The target is a peptidase S8/S53 domain-containing protein.

Target sequence: MADHYGMRADAPPGWQVAVTRRPGTEPGSAARSADAEGDVTRPVLHACTRPMPADRGDFGSNVVDLLGPDDVFVALVDYGTEVADQGLFERQGMPRLAPSQFGPNRLQRPLPGLSASQHFFSSGGRAFCLFTVVGSHARRMASVPRAAALVSTIRITDRATLARQGGRP

Starting minibinder: MRELSEVEARILIGVLRDQYRDFNPDEPDEEELEELLEKIGDGLDLDEIRERFSAGLYRFFLNIYRNLYER

Computed backbone of the complex, before any changes:
């Protein structure tokens, strides 16, 4: 599993992990032609117990529709450094997932039987959202520990180290 | 109605933008979304947003706003 954009995971067997740059860096996309690799990129890490379509949303569109009842989808979405350590992102460190935190109202649209959790936090001077979807709310007591196992392997490069590397993982 | 700081408004705008694709992946209306985001940046008015924008978009916005700032 390659270290991409200051995010990586050493996933257990049965998981697929991807770290990608989010498309569209500036309004009008002019930065795409001149500075695509050098622009400030806000990466996203996705992990799933099923194969993930390449064309997917940051919070799981096109993936979460495919989840079976035992499947899990995890997203770690980067919100940059400007808002880190304050307000919504004042909690420090990767959150600990618990089944009681999962509900259908955390999904962006109704998906019968599914539930999700969202946690906003900061780590190493960077702001994140950890978004997790379980394929069956009824089975969350089994599914959430499986998600937690994947999350425990996630490593985030701090802001200072990332800046020394030129912003490229 | 609670006033949002400049930072709080930017965060709300950013979260809405990031999650919009997951709300409406099949038939995105980027123009309506951008109008909503501009209105939030100008000053949050829940009644105006409810009246001005589609019911689906309003509920998407309201759910996120409440999850961030009223819960």
């Amino acid at each position: 599993m390659a270290d991409h954009y200051g995010m990586r995971a050493d996933a257990p067997p049965g998981w697929q992990v991807a770290v990608t740059r989010r498309p569209g860096t500036e309004p009008g996309s002019a930065a795409r032609s001149a500075d695509a690799e050098g622009d400030v990129t806000r990466p996203v890490l996705h992990a799933c117990t099923r194969p993930m379509p390449a064309d997917r949303g940051d919070f799981g569109s096109n993936v979460v529709d495919l989840l079976g009842p035992d499947d899990v989808f995890v997203a770690l979405v980067d919100y940059g450094t400007e808002v880190a350590d304050q307000g919504l992102f004042e909690r420090q460190g990767m959150p600990r997932l618990a089944p009681s935190q999962f509900g259908p109202n955390r999904l962006q649209r109704p998906l019968p039987g599914l539930s999700a959790s969202q946690h906003f936090f900061s780590s190493g001077g960077r702001a994140f959202c950890l978004f997790t979807v379980v394929g069956s709310h009824a089975r969350r007591m089994a599914s959430v520990p499986r998600a937690a196992a994947l999350v425990s392997t996630i490593r985030i490069t701090d802001r200072a180290t990332l800046a020394r590397q030129g912003g490229r993982p | 109605m609670r006033e949002l700081s400049e930072v709080e408004a930017r965060i709300l705008i950013g979260v809405l933008r990031d999650q919009y694709r997951d709300f409406n992946p099949d038939e995105p209306d980027e123009e309506e979304l951008e109008e909503l985001l501009e209105k939030i940046g100008d000053g949050l008015d829940l009644d105006e947003i409810r009246e001005r924008f589609s019911a689906g978009l309003y509920r998407f916005f309201l759910n996120i706003y409440r999850n961030l700032y009223e819960r």

Every structure and binding effect described here was predicted by computation, not measured.

## Mutant 1

The binder substitutions were Phe23→Tyr in a loop and Asn63→Asp and Leu68→Met in helix 4. Phe23 had rested on target Gln108, Asn63 had hydrogen-bonded to the backbone of target Asn105, and Leu68 had touched target Leu88 and Phe120.

The set was predicted to be harmless but no real gain, so the starting design remained the reference. In a shifted pose, Tyr23 reached a wider patch and hydrogen-bonded to the backbone of target Phe59. Asp63 lost the Asn105 bond and Met68 lost Phe120, so gains and losses may have cancelled.

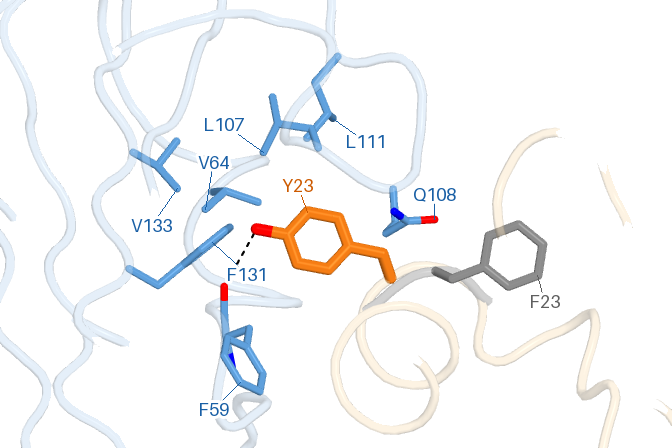
Phe23→Tyr, with the old side chain gray, the new one orange, and target residues including Phe59, Val64 and Gln108 blue. These views use one predicted model apiece and draw its polar contacts as dashes; a bond that most other predictions lack is treated as absent in the text.

## Mutant 2

Arg21→Asp changed a helix 1 residue with no steady target contact, and Asn63→Leu replaced the amide bonded to target Asn105.

Predicted affinity fell, and both were dropped. The mutant could not be placed reliably on the target. Leucine's side chain cannot hydrogen-bond, but that loss could not be separated from the charge reversal.

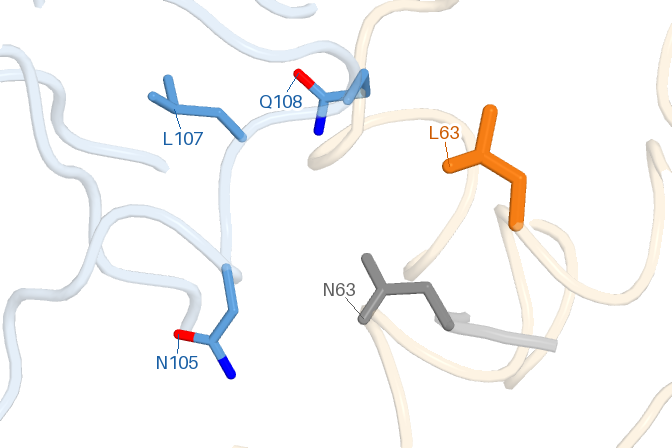
Asn63→Leu, laid onto the earlier pose beside target Asn105, Leu107 and Gln108.

## Mutant 3

This mutant combined Tyr20→Trp in helix 1 with the loop substitutions Phe23→Met and Glu70→Asp. Only Phe23 had made steady contact, with target Gln108.

The combination was predicted to stabilize the complex greatly and became the reference. The pose shifted: Met23 kept the Gln108 contact, Asp70 formed a salt bridge with target Arg106, and binder Ile11 and Val15 settled onto target Leu88. Trp20 found no steady partner. Better seating of helix 1 may explain the gain, though no single substitution could be credited.

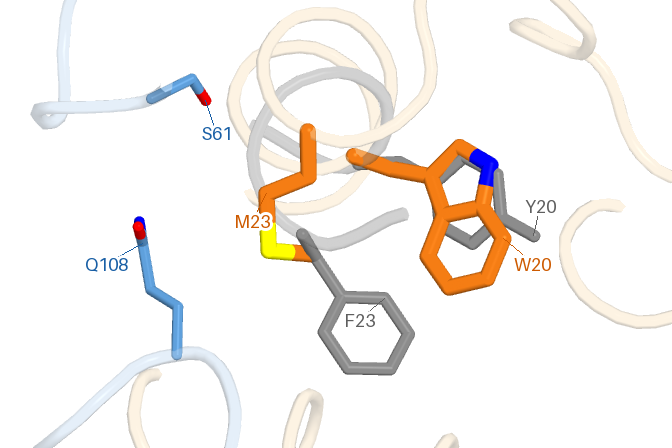
Phe23→Met and Tyr20→Trp with target Ser61 and Gln108, the old binder laid onto the new pose.

## Mutant 4

Leu68→Trp enlarged a helix 4 side chain that lay against Gly87 and Leu88 in a target loop.

This was predicted to be harmful, so leucine stayed. Tryptophan touched the same two residues and nothing more, suggesting that the site had no use for a bulky ring.

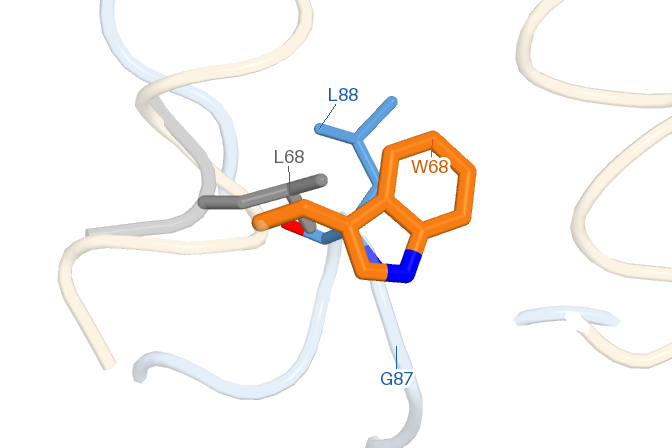
Leu68→Trp beside target Gly87 and Leu88.

## Mutant 5

Asn63→Val was paired with Arg71→Ser. In the reference, Asn63 bonded to the target backbone at Asn105 and Leu107 and touched Arg106, while the binder's terminal Arg71 had no steady partner.

The pair lowered predicted affinity and was discarded. Val63 still met target Arg106 but made neither hydrogen bond, and Ser71 only grazed target Arg91. Exposed backbone generally favors a polar partner, which may be what valine failed to supply.

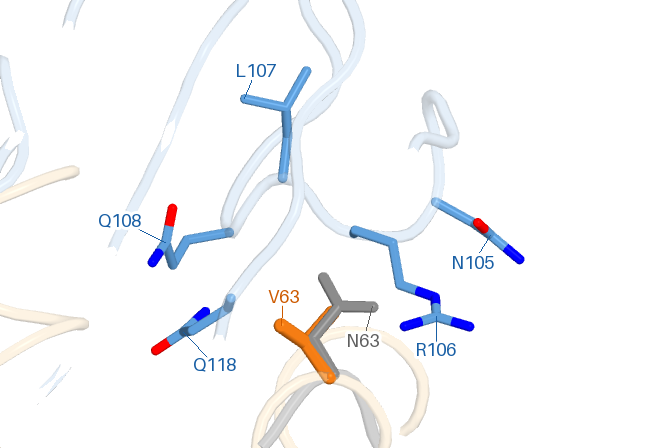
Asn63→Val among target Asn105, Arg106, Leu107, Gln108 and Gln118.

## Mutant 6

Next came Gln19→Met in helix 1 and Arg59→Trp in helix 4. Gln19 had leaned on target Phe59 and hydrogen-bonded to target Gln108 and Gln118, and Arg59 had touched target Asn105.

Together they were predicted to destabilize the complex, and the reference stood. Met19 touched target Phe59 and Gln108 without either bond, while Trp59 spread across target Asn105, Gln108 and Arg109. Extra packing apparently did not repay the lost polar groups.

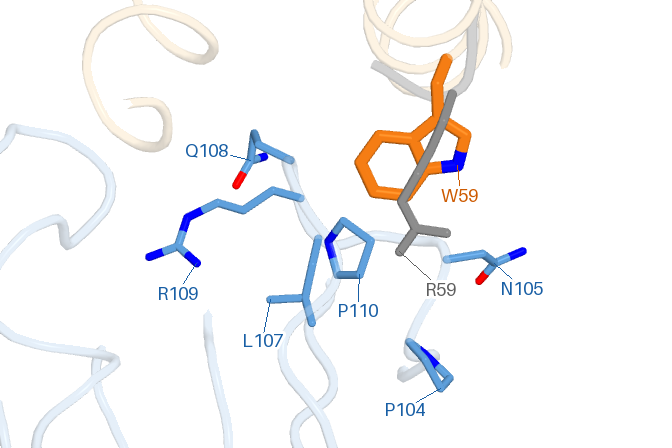
Arg59→Trp near target Asn105, Gln108, Arg109 and Pro110.

## Mutant 7

Met23→Trp and Arg59→Glu replaced residues that touched target Gln108 and Asn105, respectively.

Predicted affinity fell sharply, and neither was kept. Trp23 covered a broad patch including target Phe59, Val64 and Leu111, but Glu59 had no steady contact, and binder Asn63 lost its bond to target Asn105. A loosened helix 4 may have outweighed the new packing, or the tryptophan may itself have fitted poorly.

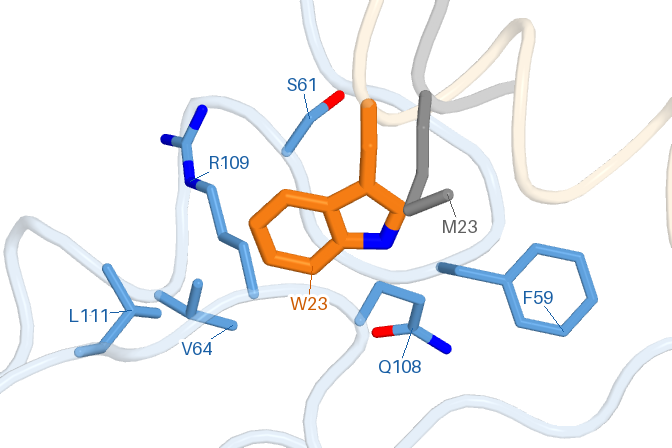
Met23→Trp among target Phe59, Val64, Gln108, Arg109 and Leu111.

## Mutant 8

Ile11→Ala and Gln19→Asn shortened two helix 1 side chains. Ile11 had nestled among target Val83, Gln86, Leu88 and Phe89, and Gln19 had bridged target Gln108 and Gln118.

The pair was predicted to be very harmful and was rejected. No dependable pose emerged, so any reason is conjecture: alanine would fill less of the hydrophobic patch, and asparagine might not reach both glutamines.

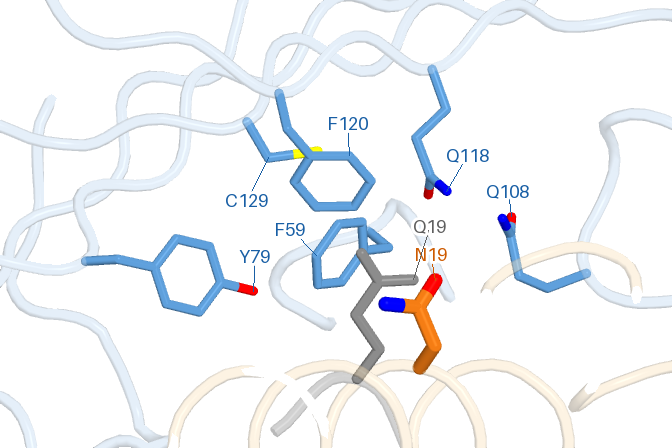
Gln19→Asn with target Phe59, Tyr79, Gln108, Gln118 and Phe120.

## Mutant 9

Lys39→Met removed a charge from helix 2, at a position without steady target contact.

Predicted affinity rose, making this the reference. Met39 also stayed off the target. Elsewhere, binder Asp22 gained hydrogen bonds with target Ser61, while binder Ile11 and Val15 lost contact with target Leu88. The effect was presumably indirect, and the contacts did not clearly explain it.

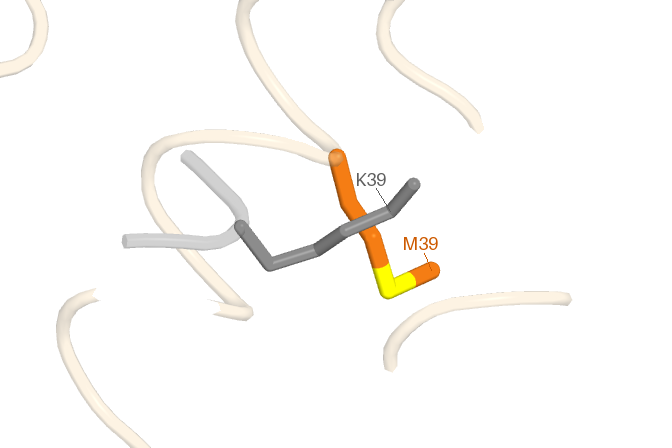
Lys39→Met, with no target residue close enough to draw.

## Mutant 10

Met23→Trp and Arg59→Glu returned, now with Asn63→Asp. Met23 had touched target Phe59 and Gln108, and Arg59 had bonded to the target backbone at Pro104, Leu107 and Gln108. Asn63 had bonded to target Asn105, Gln108 and Gln118.

The trio was predicted to destabilize the complex severely, leaving the reference unchanged. In a shifted pose, Trp23 again packed widely and Asp63 traded its hydrogen bonds for a salt bridge with target Arg106. Glu59 lost hold of the target, plausibly because glutamate cannot donate hydrogen bonds to backbone carbonyls as arginine can.

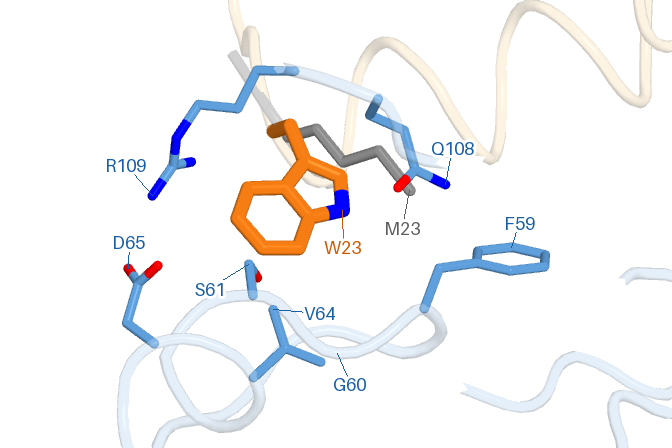
Met23→Trp near target Gly60, Ser61, Val64, Gln108 and Arg109.

## Mutant 11

Pro28→Ala fell in a loop and Leu33→Phe in helix 2. Neither old residue had steadily touched the target.

The pair was predicted to be helpful and entered the reference. Both positions remained outside the interface, but binder Ile11 regained contact with target Gln86 and Leu88. A freer loop or altered internal packing may have adjusted helix 1.

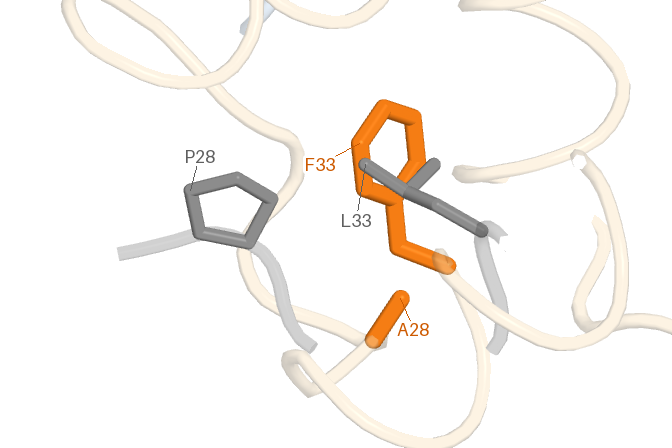
Pro28→Ala and Leu33→Phe, the old binder laid onto the new pose, with no target residue close enough to draw.

## Mutant 12

Ile11→Leu reshaped the side chain lying on target Val83, Gln86, Leu88 and Phe89. With it, Arg59→Tyr replaced a residue now touching target Asn105 and Pro110.

A steep fall in predicted affinity ruled the pair out. Leu11 no longer reached target Leu88 or Phe89, and Tyr59 found no steady partner. Side-chain shape probably mattered at position 11, although losing the arginine could also account for the result.

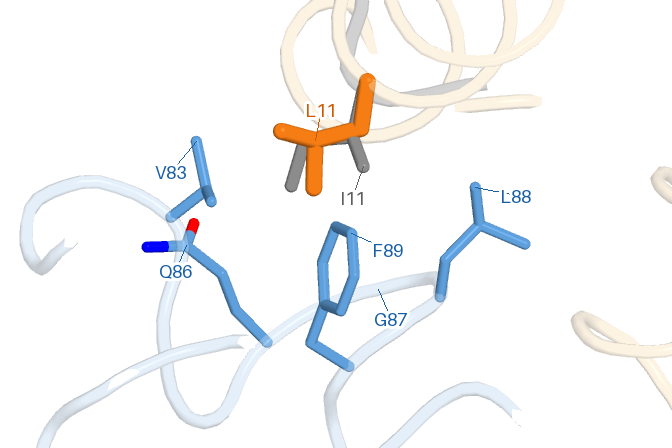
Ile11→Leu against target Val83, Gln86, Gly87, Leu88 and Phe89.

## Mutant 13

This mutant carried Asp26→Gly and Phe53→Tyr in loops, plus Leu57→Phe in helix 4. Only Asp26 had engaged the target, through packing and a salt bridge with its Arg109.

The set was predicted to be strongly harmful and was not retained. None of the new residues made steady contact, the pose moved, and binder Ile11 slipped off target Gln86 and Leu88. The missing salt bridge was a likely contributor, though the other substitutions could have disturbed the fold.

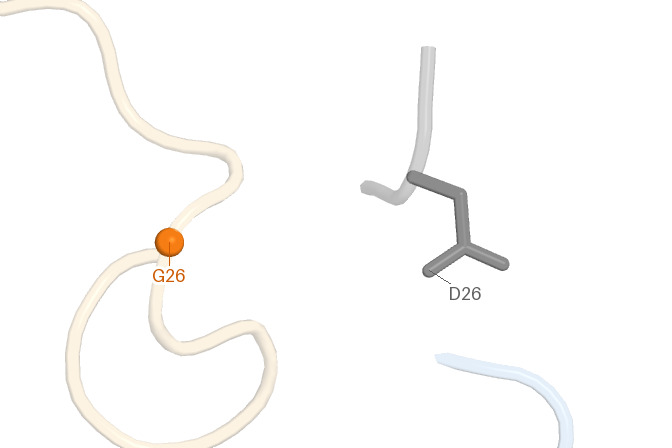
Asp26→Gly, the old binder laid onto the new pose, with no target residue close enough to draw.

## Mutant 14

Gln19→Ile, Phe60→Tyr and Leu68→Phe were made together. Gln19 had bonded to target Gln108 and Gln118, Phe60 in helix 4 had touched target Gln108, and Leu68 had met target Gly87 and Leu88.

Predicted affinity fell far below that of the reference, which was kept. Tyr60 and Phe68 merely preserved the old contacts, while Ile19 stayed on target Phe59 without either hydrogen bond. As with methionine earlier, this suggested that position 19 needed its amide.

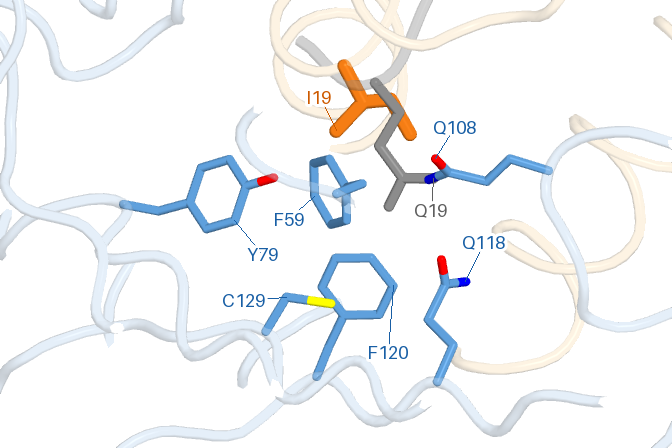
Gln19→Ile with target Phe59, Tyr79, Gln108, Gln118 and Phe120.

## Mutant 15

Arg59→Glu and Asn67→Asp put two acids on helix 4. Arg59 had lain against target Asn105 and Pro110, and Asn67 against target Phe120.

They were predicted to destabilize the complex greatly and were dropped. Asp67 kept its contact and added a salt bridge with target Arg106, yet Glu59 again had no steady partner. Every mutant containing Glu59 fared much worse, making it the likely cause, though it was never tested alone.

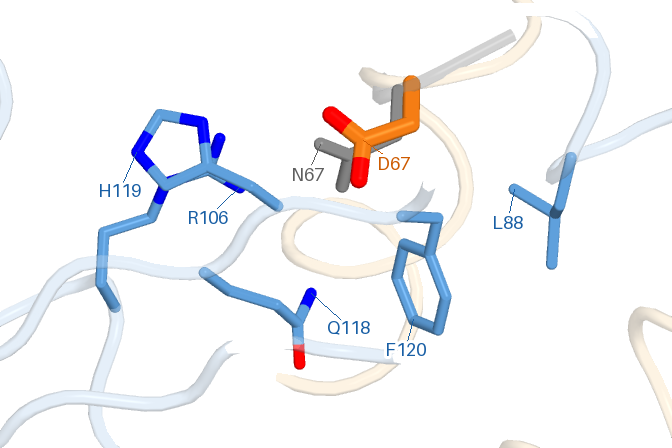
Asn67→Asp near target Leu88, Arg106, Gln118, His119 and Phe120.

## Mutant 16

Glu8→Lys and Leu12→Glu in helix 1 were combined with Leu68→Ser. Glu8 had sat near the like-charged target Glu90, Leu12 had brushed target Leu88, and Leu68 had rested on target Gly87 and Leu88.

This was predicted to be very harmful, and the reference held. The mutant gave no trustworthy pose. Replacing two leucines near target Leu88 with polar residues may have cost more than any relief of charge repulsion could return.

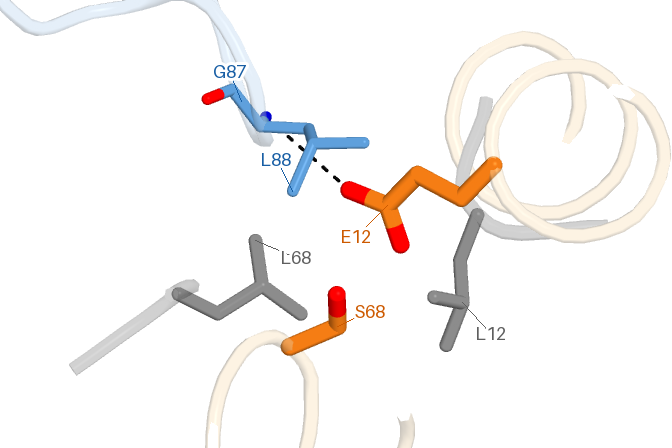
Leu12→Glu and Leu68→Ser beside target Gly87 and Leu88.

## The resulting design

Mutant 11 was the best overall, with predicted affinity far above the start. It carried Tyr20→Trp, Phe23→Met, Pro28→Ala, Leu33→Phe, Lys39→Met and Glu70→Asp.

Final sequence: MRELSEVEARILIGVLRDQWRDMNPDEADEEEFEELLEMIGDGLDLDEIRERFSAGLYRFFLNIYRNLYDR

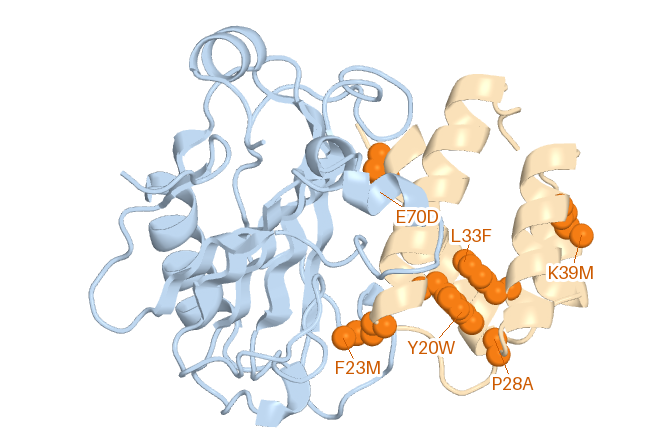
The whole final complex, with the target pale blue, the binder pale orange and side chains that differ from the start as orange spheres.

## What this target wants

The predictions favored aliphatic side chains on the target's hydrophobic patch around Leu88, Phe89 and Phe120, supplied by binder Ile11, Val15, Ile64 and Leu68. Beside it they favored well-placed polar groups: binder Gln19 for target Gln108 and Gln118, Asp22 for the target backbone from Phe59 to Ser61, and Arg59 and Asn63 near target Asn105. Binder Asp18 and Asp26 paired with target Arg22 and Arg109, respectively, while binder Met23 and Phe60 rested on target Gln108.

They disfavored tryptophan at binder position 68 and, in combinations, glutamate or aromatics at 59, tryptophan at 23, nonpolar residues at 19 or 63, and replacement of Ile11 or Asp26. Extra contacts alone did not ensure higher predicted affinity. The gains came with these anchors intact, and mostly involved substitutions outside the interface.